The target is a DUF2799 domain-containing protein from Vibrio.

Target sequence: MKNIEIKWTKKAAVICCVLALTACANTSEDYAKAGDWTSVGYSDGVKGKPHRTAGDFKGYDTVNVNDYAQGYLKGVKEYCNPNHAYQIGLSGNYYEGVCEGTPDSQKFRMEWQRGWSDSQLNK

Starting nanobody, numbered sequentially along the chain: QVQLVESGGGLVQAGGSLRLSCAASGYTDSIMWIGWFRQAPGKEREGVAAMFLLDDDTLYADSVKGRFTISRDKGKNTVYLQMDSLKPEDTATYYCAARLRSSSSRGKLQWGQGTQVTVSS

A model of the two together, with the target as the first chain:
């Protein structure tokens, strides 16, 4: 009786963790499977990820690269707000340099680095 | 695979105007945005303005808002910086730079050679 209850509880906990990880990992992939390349691009850009290249699209039958680029641009503009940079750094999120080439990029990098440094001090 | 050539710099009196051009060539479809930067002697290079080529949206540094306008001709690979109400503080070498889609490098830009702007008082 006790062993059966322990096995059930451990199996339920494993299933919950797997489903949670799968749900988090599937947001961008779910958009890609649905052919919503604007949302794929936006998800990458708002997280400050580099723009995808031709190799990153291998394995998909139909890719709307223009929709991806439009979504990516919208996401990057939201990410590159210097007022968000301190919190991004404080959260331990690495800056990939995606804001470079805009007039606010130096302010963004400096504020990101201040947040990053504070994240190390508050550990 | 992208080349940028600036032009239109020169000497102008305070209060005057200049129009800079940034002509892009090569694989220009890979450009996500073009930015203008400037560097005065003894100072760090600073951002001035940028244009996002997919939607023609623009950003400006606070020091130039209301005086400078970035634009382009949609049929050409040329981005312009109209500089009005120029001040001696605007004296610098002006560079354009392109951010490319195909770059895997973190934050790398394709730079032009620069054009000198000198504003006399």
């Amino acid at each position: 009786m006790k062993n059966i209850e322990i096995k059930w509880t451990k199996k339920a906990a494993v299933i919950c963790c797997v489903l949670a990880l799968t749900a988090c990992a599937n947001t961008s992939e779910d958009y890609a499977k649905a052919g919503d390349w604007t949302s794929v691009g936006y998800s990458d850009g708002v997280k400050g990820k580099p723009h995808r290249t031709a190799g990153d699209f291998k394995g998909y039958d139909t890719v709307n690269v223009n929709d991806y680029a439009q979504g990516y641009l919208k996401g990057v503009k939201e990410y590159c707000n210097p007022n968000h940079a301190y919190q991004i750094g404080l959260s331990g999120n690495y800056y990939e340099g995606v804001c470079e080439g805009t007039p606010d990029s130096q302010k963004f990098r400096m504020e990101w680095q201040r947040g990053w440094s504070d994240s190390q001090l508050n550990k | 695979q992208v080349q940028l050539v600036e032009s239109g710099g020169g000497l102008v009196q305070a209060g005057g105007s200049l129009r800079l051009s940034c002509a892009a060539s090569g694989y220009t479809d890979s450009i996500m945005w073009i930015g203008w930067f400037r560097q005065a002697p003894g100072k760090e290079r600073e951002g001035v303005a940028a244009m996002f080529l997919l939607d023609d949206d623009t950003l400006y540094a606070d020091s130039v808002k209301g005086r400078f306008t970035i634009s382009r001709d949609k049929g050409k690979n040329t981005v312009y910086l109209q500089m009005d109400s120029l001040k001696p503080e605007d004296t610098a070498t002006y560079y354009c730079a392109a951010r490319l889609r195909s770059s895997s490098s973190r934050g790398k830009l394709q730079w032009g050679q620069g054009t000198q702007v000198t504003v006399s008082s």

All structures and outcomes here are computed predictions, and none comes from measurement.

## Variant 1

Would ordering M32E give a better binder than the starting design?

Prediction: No, a worse binder, so the starting design remains the incumbent. Met32 in CDR1 rests against target His51 and Tyr72. Glutamate keeps only His51, and binder Trp33 loses target Leu73. A carboxylate probably suits this aromatic patch less well than methionine does.

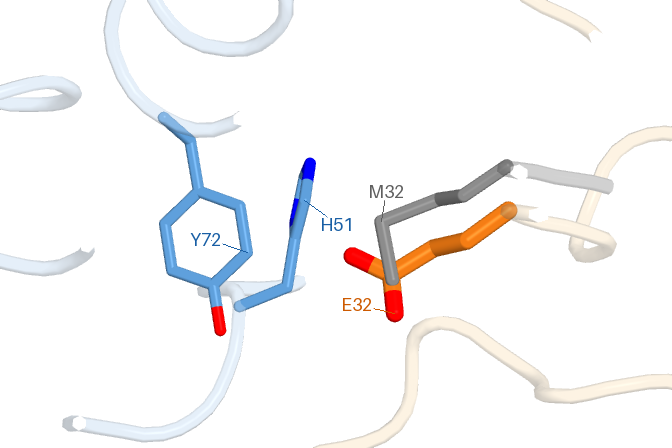
M32E beside target His51 and Tyr72, with the old side chain gray, the new one orange and target residues blue. Here and below, any dashes link polar atoms that lie close in one sampled model; the text goes by what most predictions agree on, which may be fewer bonds.

## Variant 2

If you tried M32E/L54E, what outcome would you anticipate?

Prediction: A steep decline in binding. Leu54 in CDR2 covers Ala69, Gln70 and Leu73 on a target helix. With both it and Met32 replaced, the binder cannot be placed reliably, plausibly because two nonpolar contacts become charged.

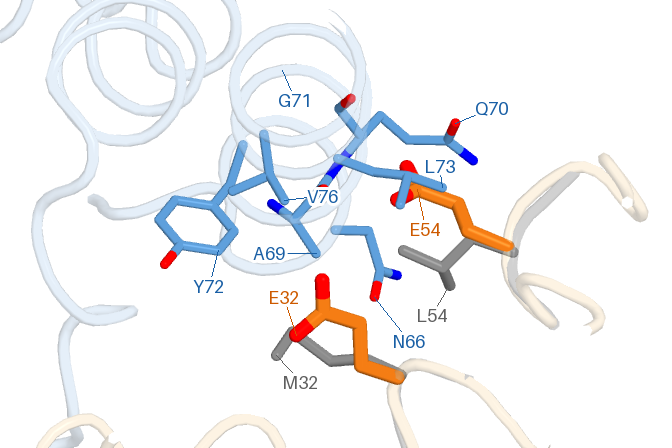
M32E/L54E laid onto the earlier pose, near target Ala69, Gln70, Tyr72 and Leu73.

## Variant 3

Does L59P/R99E disrupt association with the target?

Prediction: Yes, severely. Leu59 in CDR2 touches target Pro103, while Arg99 in CDR3 hydrogen-bonds to the backbone of target Val98. Proline may distort the binder and glutamate cannot donate that bond, but no dependable pose emerges and neither substitution can be singled out.

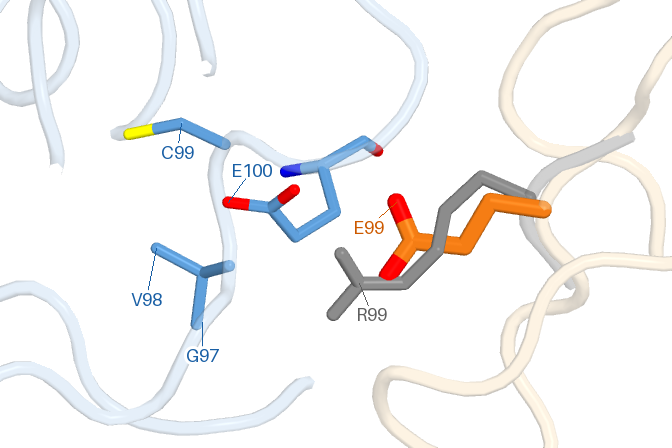
R99E laid onto the earlier pose, near target Gly97, Val98 and Glu100.

## Variant 4

Plainly, does I34V/R101K help or harm binding?

Prediction: It helps, and both substitutions enter the incumbent. Position 34 in CDR1 has no lasting target contact with either side chain, and Lys101 in CDR3 meets target His51 as arginine does. Binder Trp33 loses target Leu73. These contacts do not explain the gain.

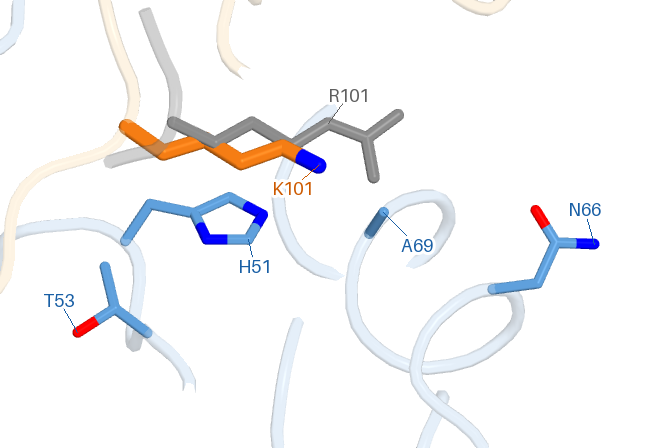
R101K near target His51, Thr53, Asn66 and Ala69.

## Variant 5

Would L54W/S102L be preferred over the incumbent?

Prediction: No, the incumbent binds far better. Its Leu54 fits against the target helix, while Ser102 in CDR3 only grazes target Pro50, His51 and Thr53. The variant's placement is uncertain, and added bulk at either site could be responsible.

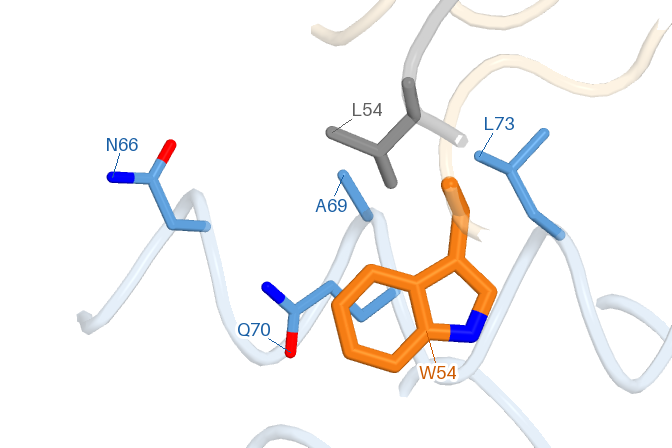
L54W near target Ala69, Gln70 and Leu73.

## Variant 6

What is D57W likely to do to binding?

Prediction: Likely diminish it greatly. Asp57 in CDR2 forms a salt bridge with target Lys77, whereas tryptophan touches the lysine without pairing its charge. Binder Met32 also loses target His51, although binder Arg99 gains target Glu100. The missing salt bridge is the likeliest cause.

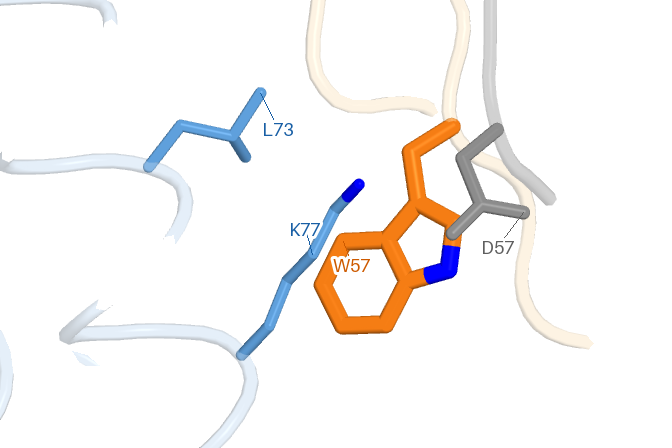
D57W near target Leu73 and Lys77.

## Variant 7

Would ordering S102D/L109N give a better binder?

Prediction: No, a much worse one. Binder Ser102 is peripheral, but Leu109 in CDR3 lies against target Glu100 and Gly101. Polar asparagine may give up that packing, though the variant has no trustworthy pose to confirm it.

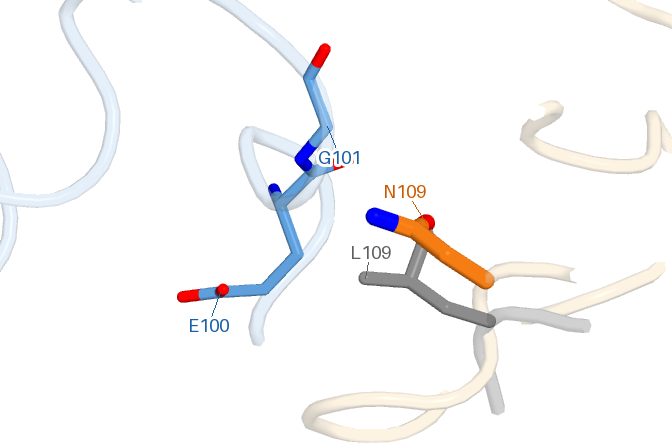
L109N near target Glu100 and Gly101.

## Variant 8

If you tried R99K, what would you expect for binding?

Prediction: A large decline. In this incumbent, Arg99 only brushes target Gly97, Val98 and Glu100, and lysine holds no consistent contact. So small a contact change hardly explains the loss, but positive charge alone appears insufficient here.

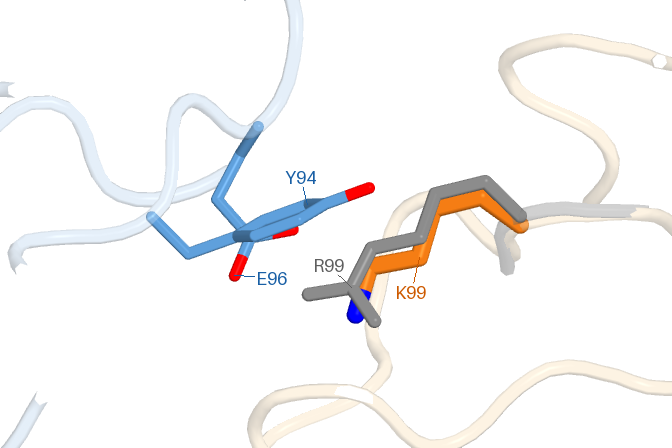
R99K near target Tyr94 and Glu96, with the old binder laid onto the new pose.

## Variant 9

Does W33L disrupt association?

Prediction: No, association is promoted, and this variant becomes the incumbent. Trp33 in CDR1 touches target Val76, Val98, Gly101 and Thr102 and hydrogen-bonds to the Glu100 backbone. Leucine keeps only Gly101, while binder Arg99 gains packing against Glu100. The smaller side chain may let its neighbors settle better against this target loop.

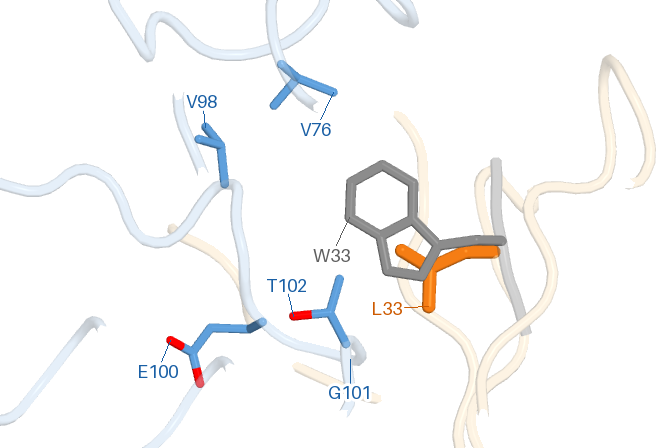
W33L near target Val76, Val98, Glu100, Gly101 and Thr102.

## Variant 10

Does L54I help binding or harm it?

Prediction: It harms it. Isoleucine keeps target Ala69 and Leu73 but loses Gln70. Since both side chains are hydrophobic, shape probably matters: isoleucine branches closer to the backbone and may follow the helix less closely.

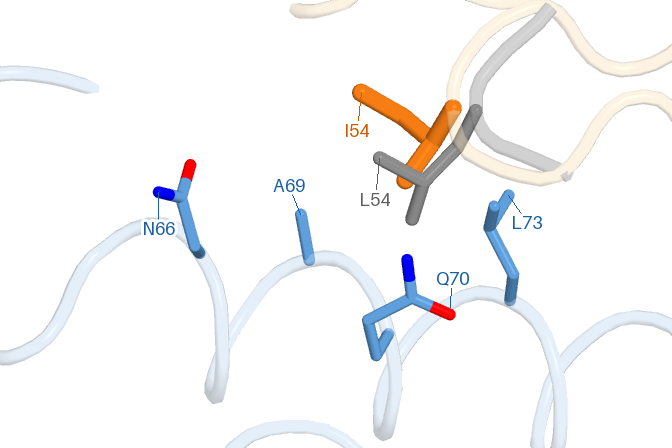
L54I near target Ala69, Gln70 and Leu73.

## Variant 11

Would R99F be preferred for engaging the target?

Prediction: No, the incumbent binds much better. Its Arg99 now hydrogen-bonds to the backbone of target Gly97 and Val98 and lies against Val98 and Glu100. Phenylalanine retains only the Val98 packing, though binder Ala50 gains target Pro103. Together with R99K, this suggests that the loop favors arginine's reach and multiple hydrogen-bond donors.

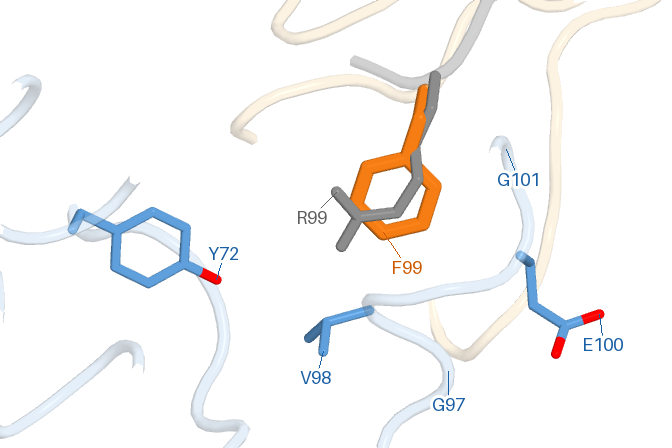
R99F near target Gly97, Val98 and Glu100.

## Variant 12

What is L59D likely to do to binding?

Prediction: Likely diminish it. Binder Leu59 rests on target Thr102 and Pro103. Aspartate keeps only Pro103 and sits near target Asp104, so lost packing and charge repulsion may both contribute.

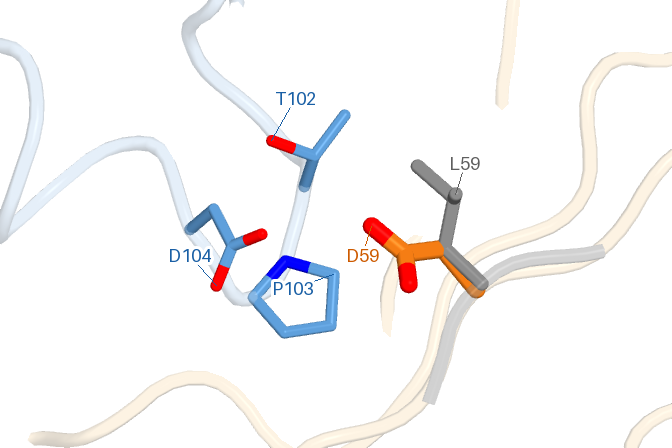
L59D near target Thr102, Pro103 and Asp104.

## Variant 13

Would ordering F52Y give a better binder?

Prediction: Yes, a better binder, which becomes the incumbent. Either ring at this CDR2 position lies against target Leu73 and Lys77. Meanwhile, binder Arg99 shifts a hydrogen bond from the backbone of target Gly97 to that of Glu100. The added hydroxyl has no evident target partner, so its benefit may be indirect.

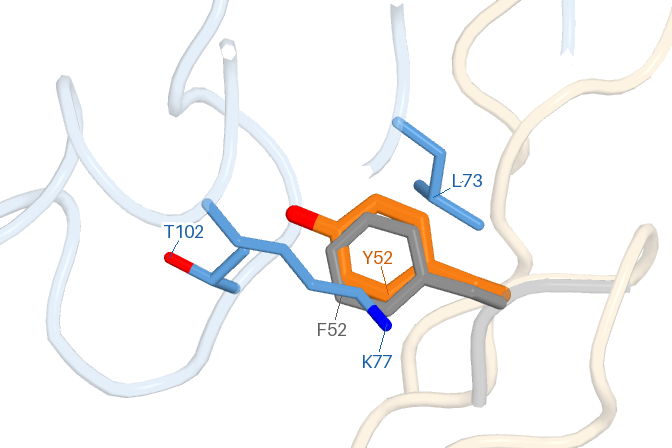
F52Y near target Leu73, Lys77 and Thr102.

## Variant 14

If you tried Y52F/K101R, what outcome would you anticipate?

Prediction: A decline in binding. Binder position 52 still meets target Leu73 and Lys77, and position 101 still meets target His51, so the contacts offer no explanation. Undoing F52Y could suffice, which leaves the separate value of Lys101 unresolved.

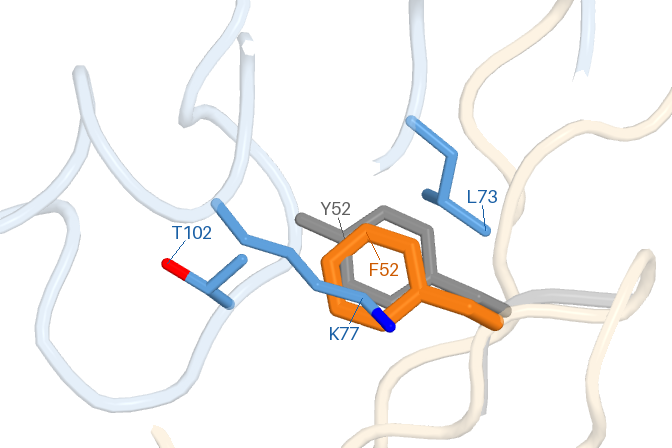
Y52F near target Leu73, Lys77 and Thr102.

## Variant 15

Does S102D/R106Q disrupt association?

Prediction: No, association is essentially unaffected, and the incumbent stays. Binder position 102 goes from skimming target Pro50, His51 and Thr53 to skimming only Thr53. Position 106 in CDR3 remains in faint contact with target Glu96 and Gly97. This tolerance points toward L109N as the problem in variant 7, although the backgrounds differ.

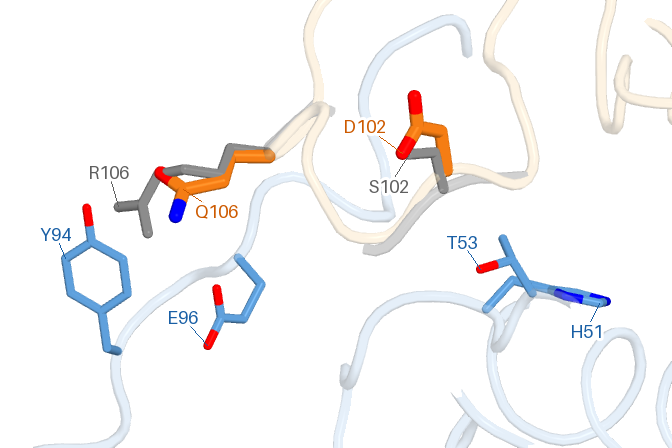
S102D/R106Q near target His51, Thr53, Tyr94 and Glu96.

## Variant 16

Put plainly, does L54Y/D55A help or harm binding?

Prediction: It harms it. Binder Tyr54 keeps target Ala69 and gains packing and a hydrogen bond with His51, but leaves Gln70 and Leu73. Replacing Asp55 in CDR2 removes a salt bridge to target Lys77 and most of its contact with Leu73. Binder Tyr52 also loses Lys77. Either substitution could loosen the hold on the helix.

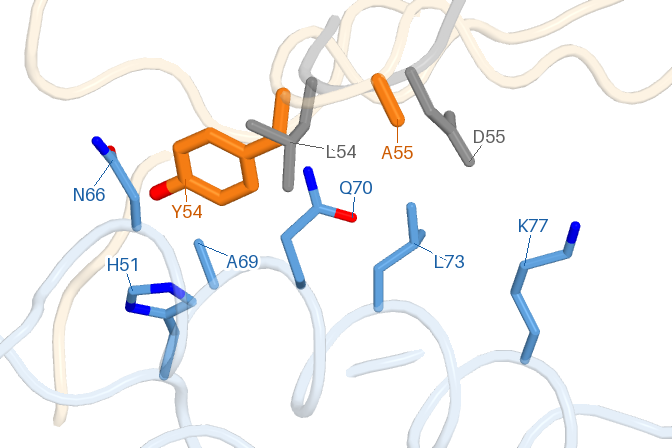
L54Y/D55A near target His51, Ala69, Leu73 and Lys77.

## Variant 17

Would R106S be preferred over the incumbent?

Prediction: No, neither binds better, so Arg106 is kept. Where arginine only grazes target Glu96 and Gly97, serine touches target Pro50 and hydrogen-bonds to the Glu96 backbone. New contacts at the rim apparently need not bring a net gain.

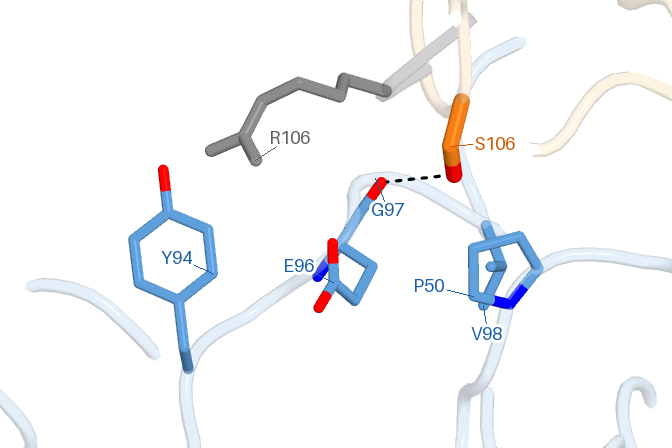
R106S near target Pro50, Glu96 and Gly97.

## Variant 18

What is A50L likely to do to binding?

Prediction: Likely diminish it sharply. Ala50 in CDR2 just reaches target Gly101, Thr102 and Pro103. Leucine presses against Gly101 and Thr102, while binder Leu33 loses Gly101. The extra bulk probably crowds the target loop.

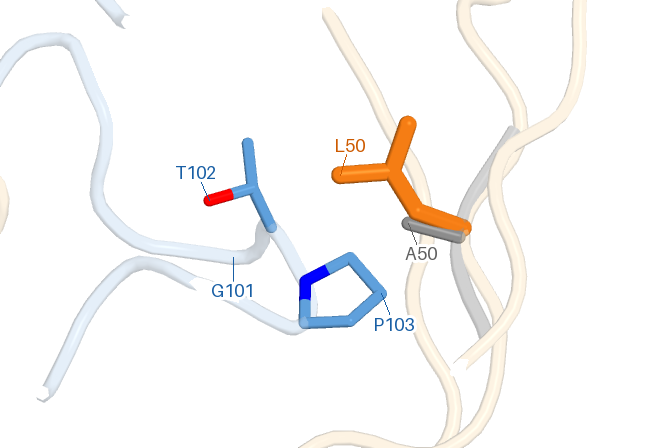
A50L near target Gly101, Thr102 and Pro103.

## What the target favors

The best design carries W33L/I34V/F52Y/R101K. It is predicted to bind far better than the start, with a confidently modelled interface.

Final sequence: QVQLVESGGGLVQAGGSLRLSCAASGYTDSIMLVGWFRQAPGKEREGVAAMYLLDDDTLYADSVKGRFTISRDKGKNTVYLQMDSLKPEDTATYYCAARLKSSSSRGKLQWGQGTQVTVSS

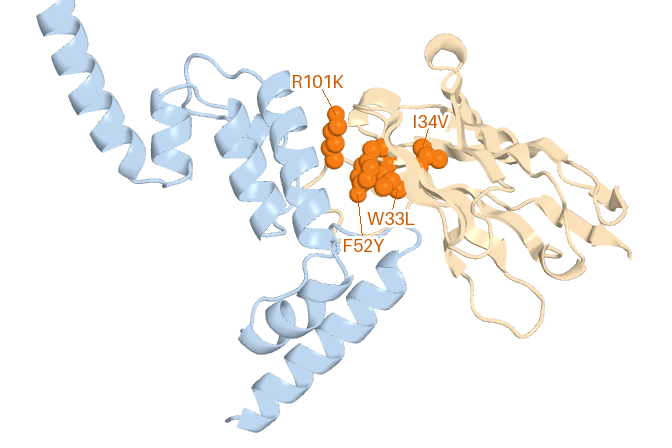
The final complex, with the target pale blue, the binder pale orange and side chains that differ from the start as orange spheres.

Against the target helix, the predictions favor tyrosine at binder position 52, leucine at 54, and aspartates at 55 and 57 to pair with target Lys77. Along the target loop from Val98 to Pro103, they favor arginine at binder position 99 for backbone hydrogen bonds, leucines at 33, 59 and probably 109, and a small residue at 50. Framework Phe37 also touches this loop but is untested. Binder Met32 covers target His51 and Tyr72, with binder Lys101 also against His51, while positions 102 and 106 tolerate the polar substitutions in variants 15 and 17.

The predictions argue against acidic side chains at binder positions 32 and 59, extra bulk at 33 and 50, reshaping Leu54, replacing Arg99 even with lysine, and giving up the salt bridges to target Lys77.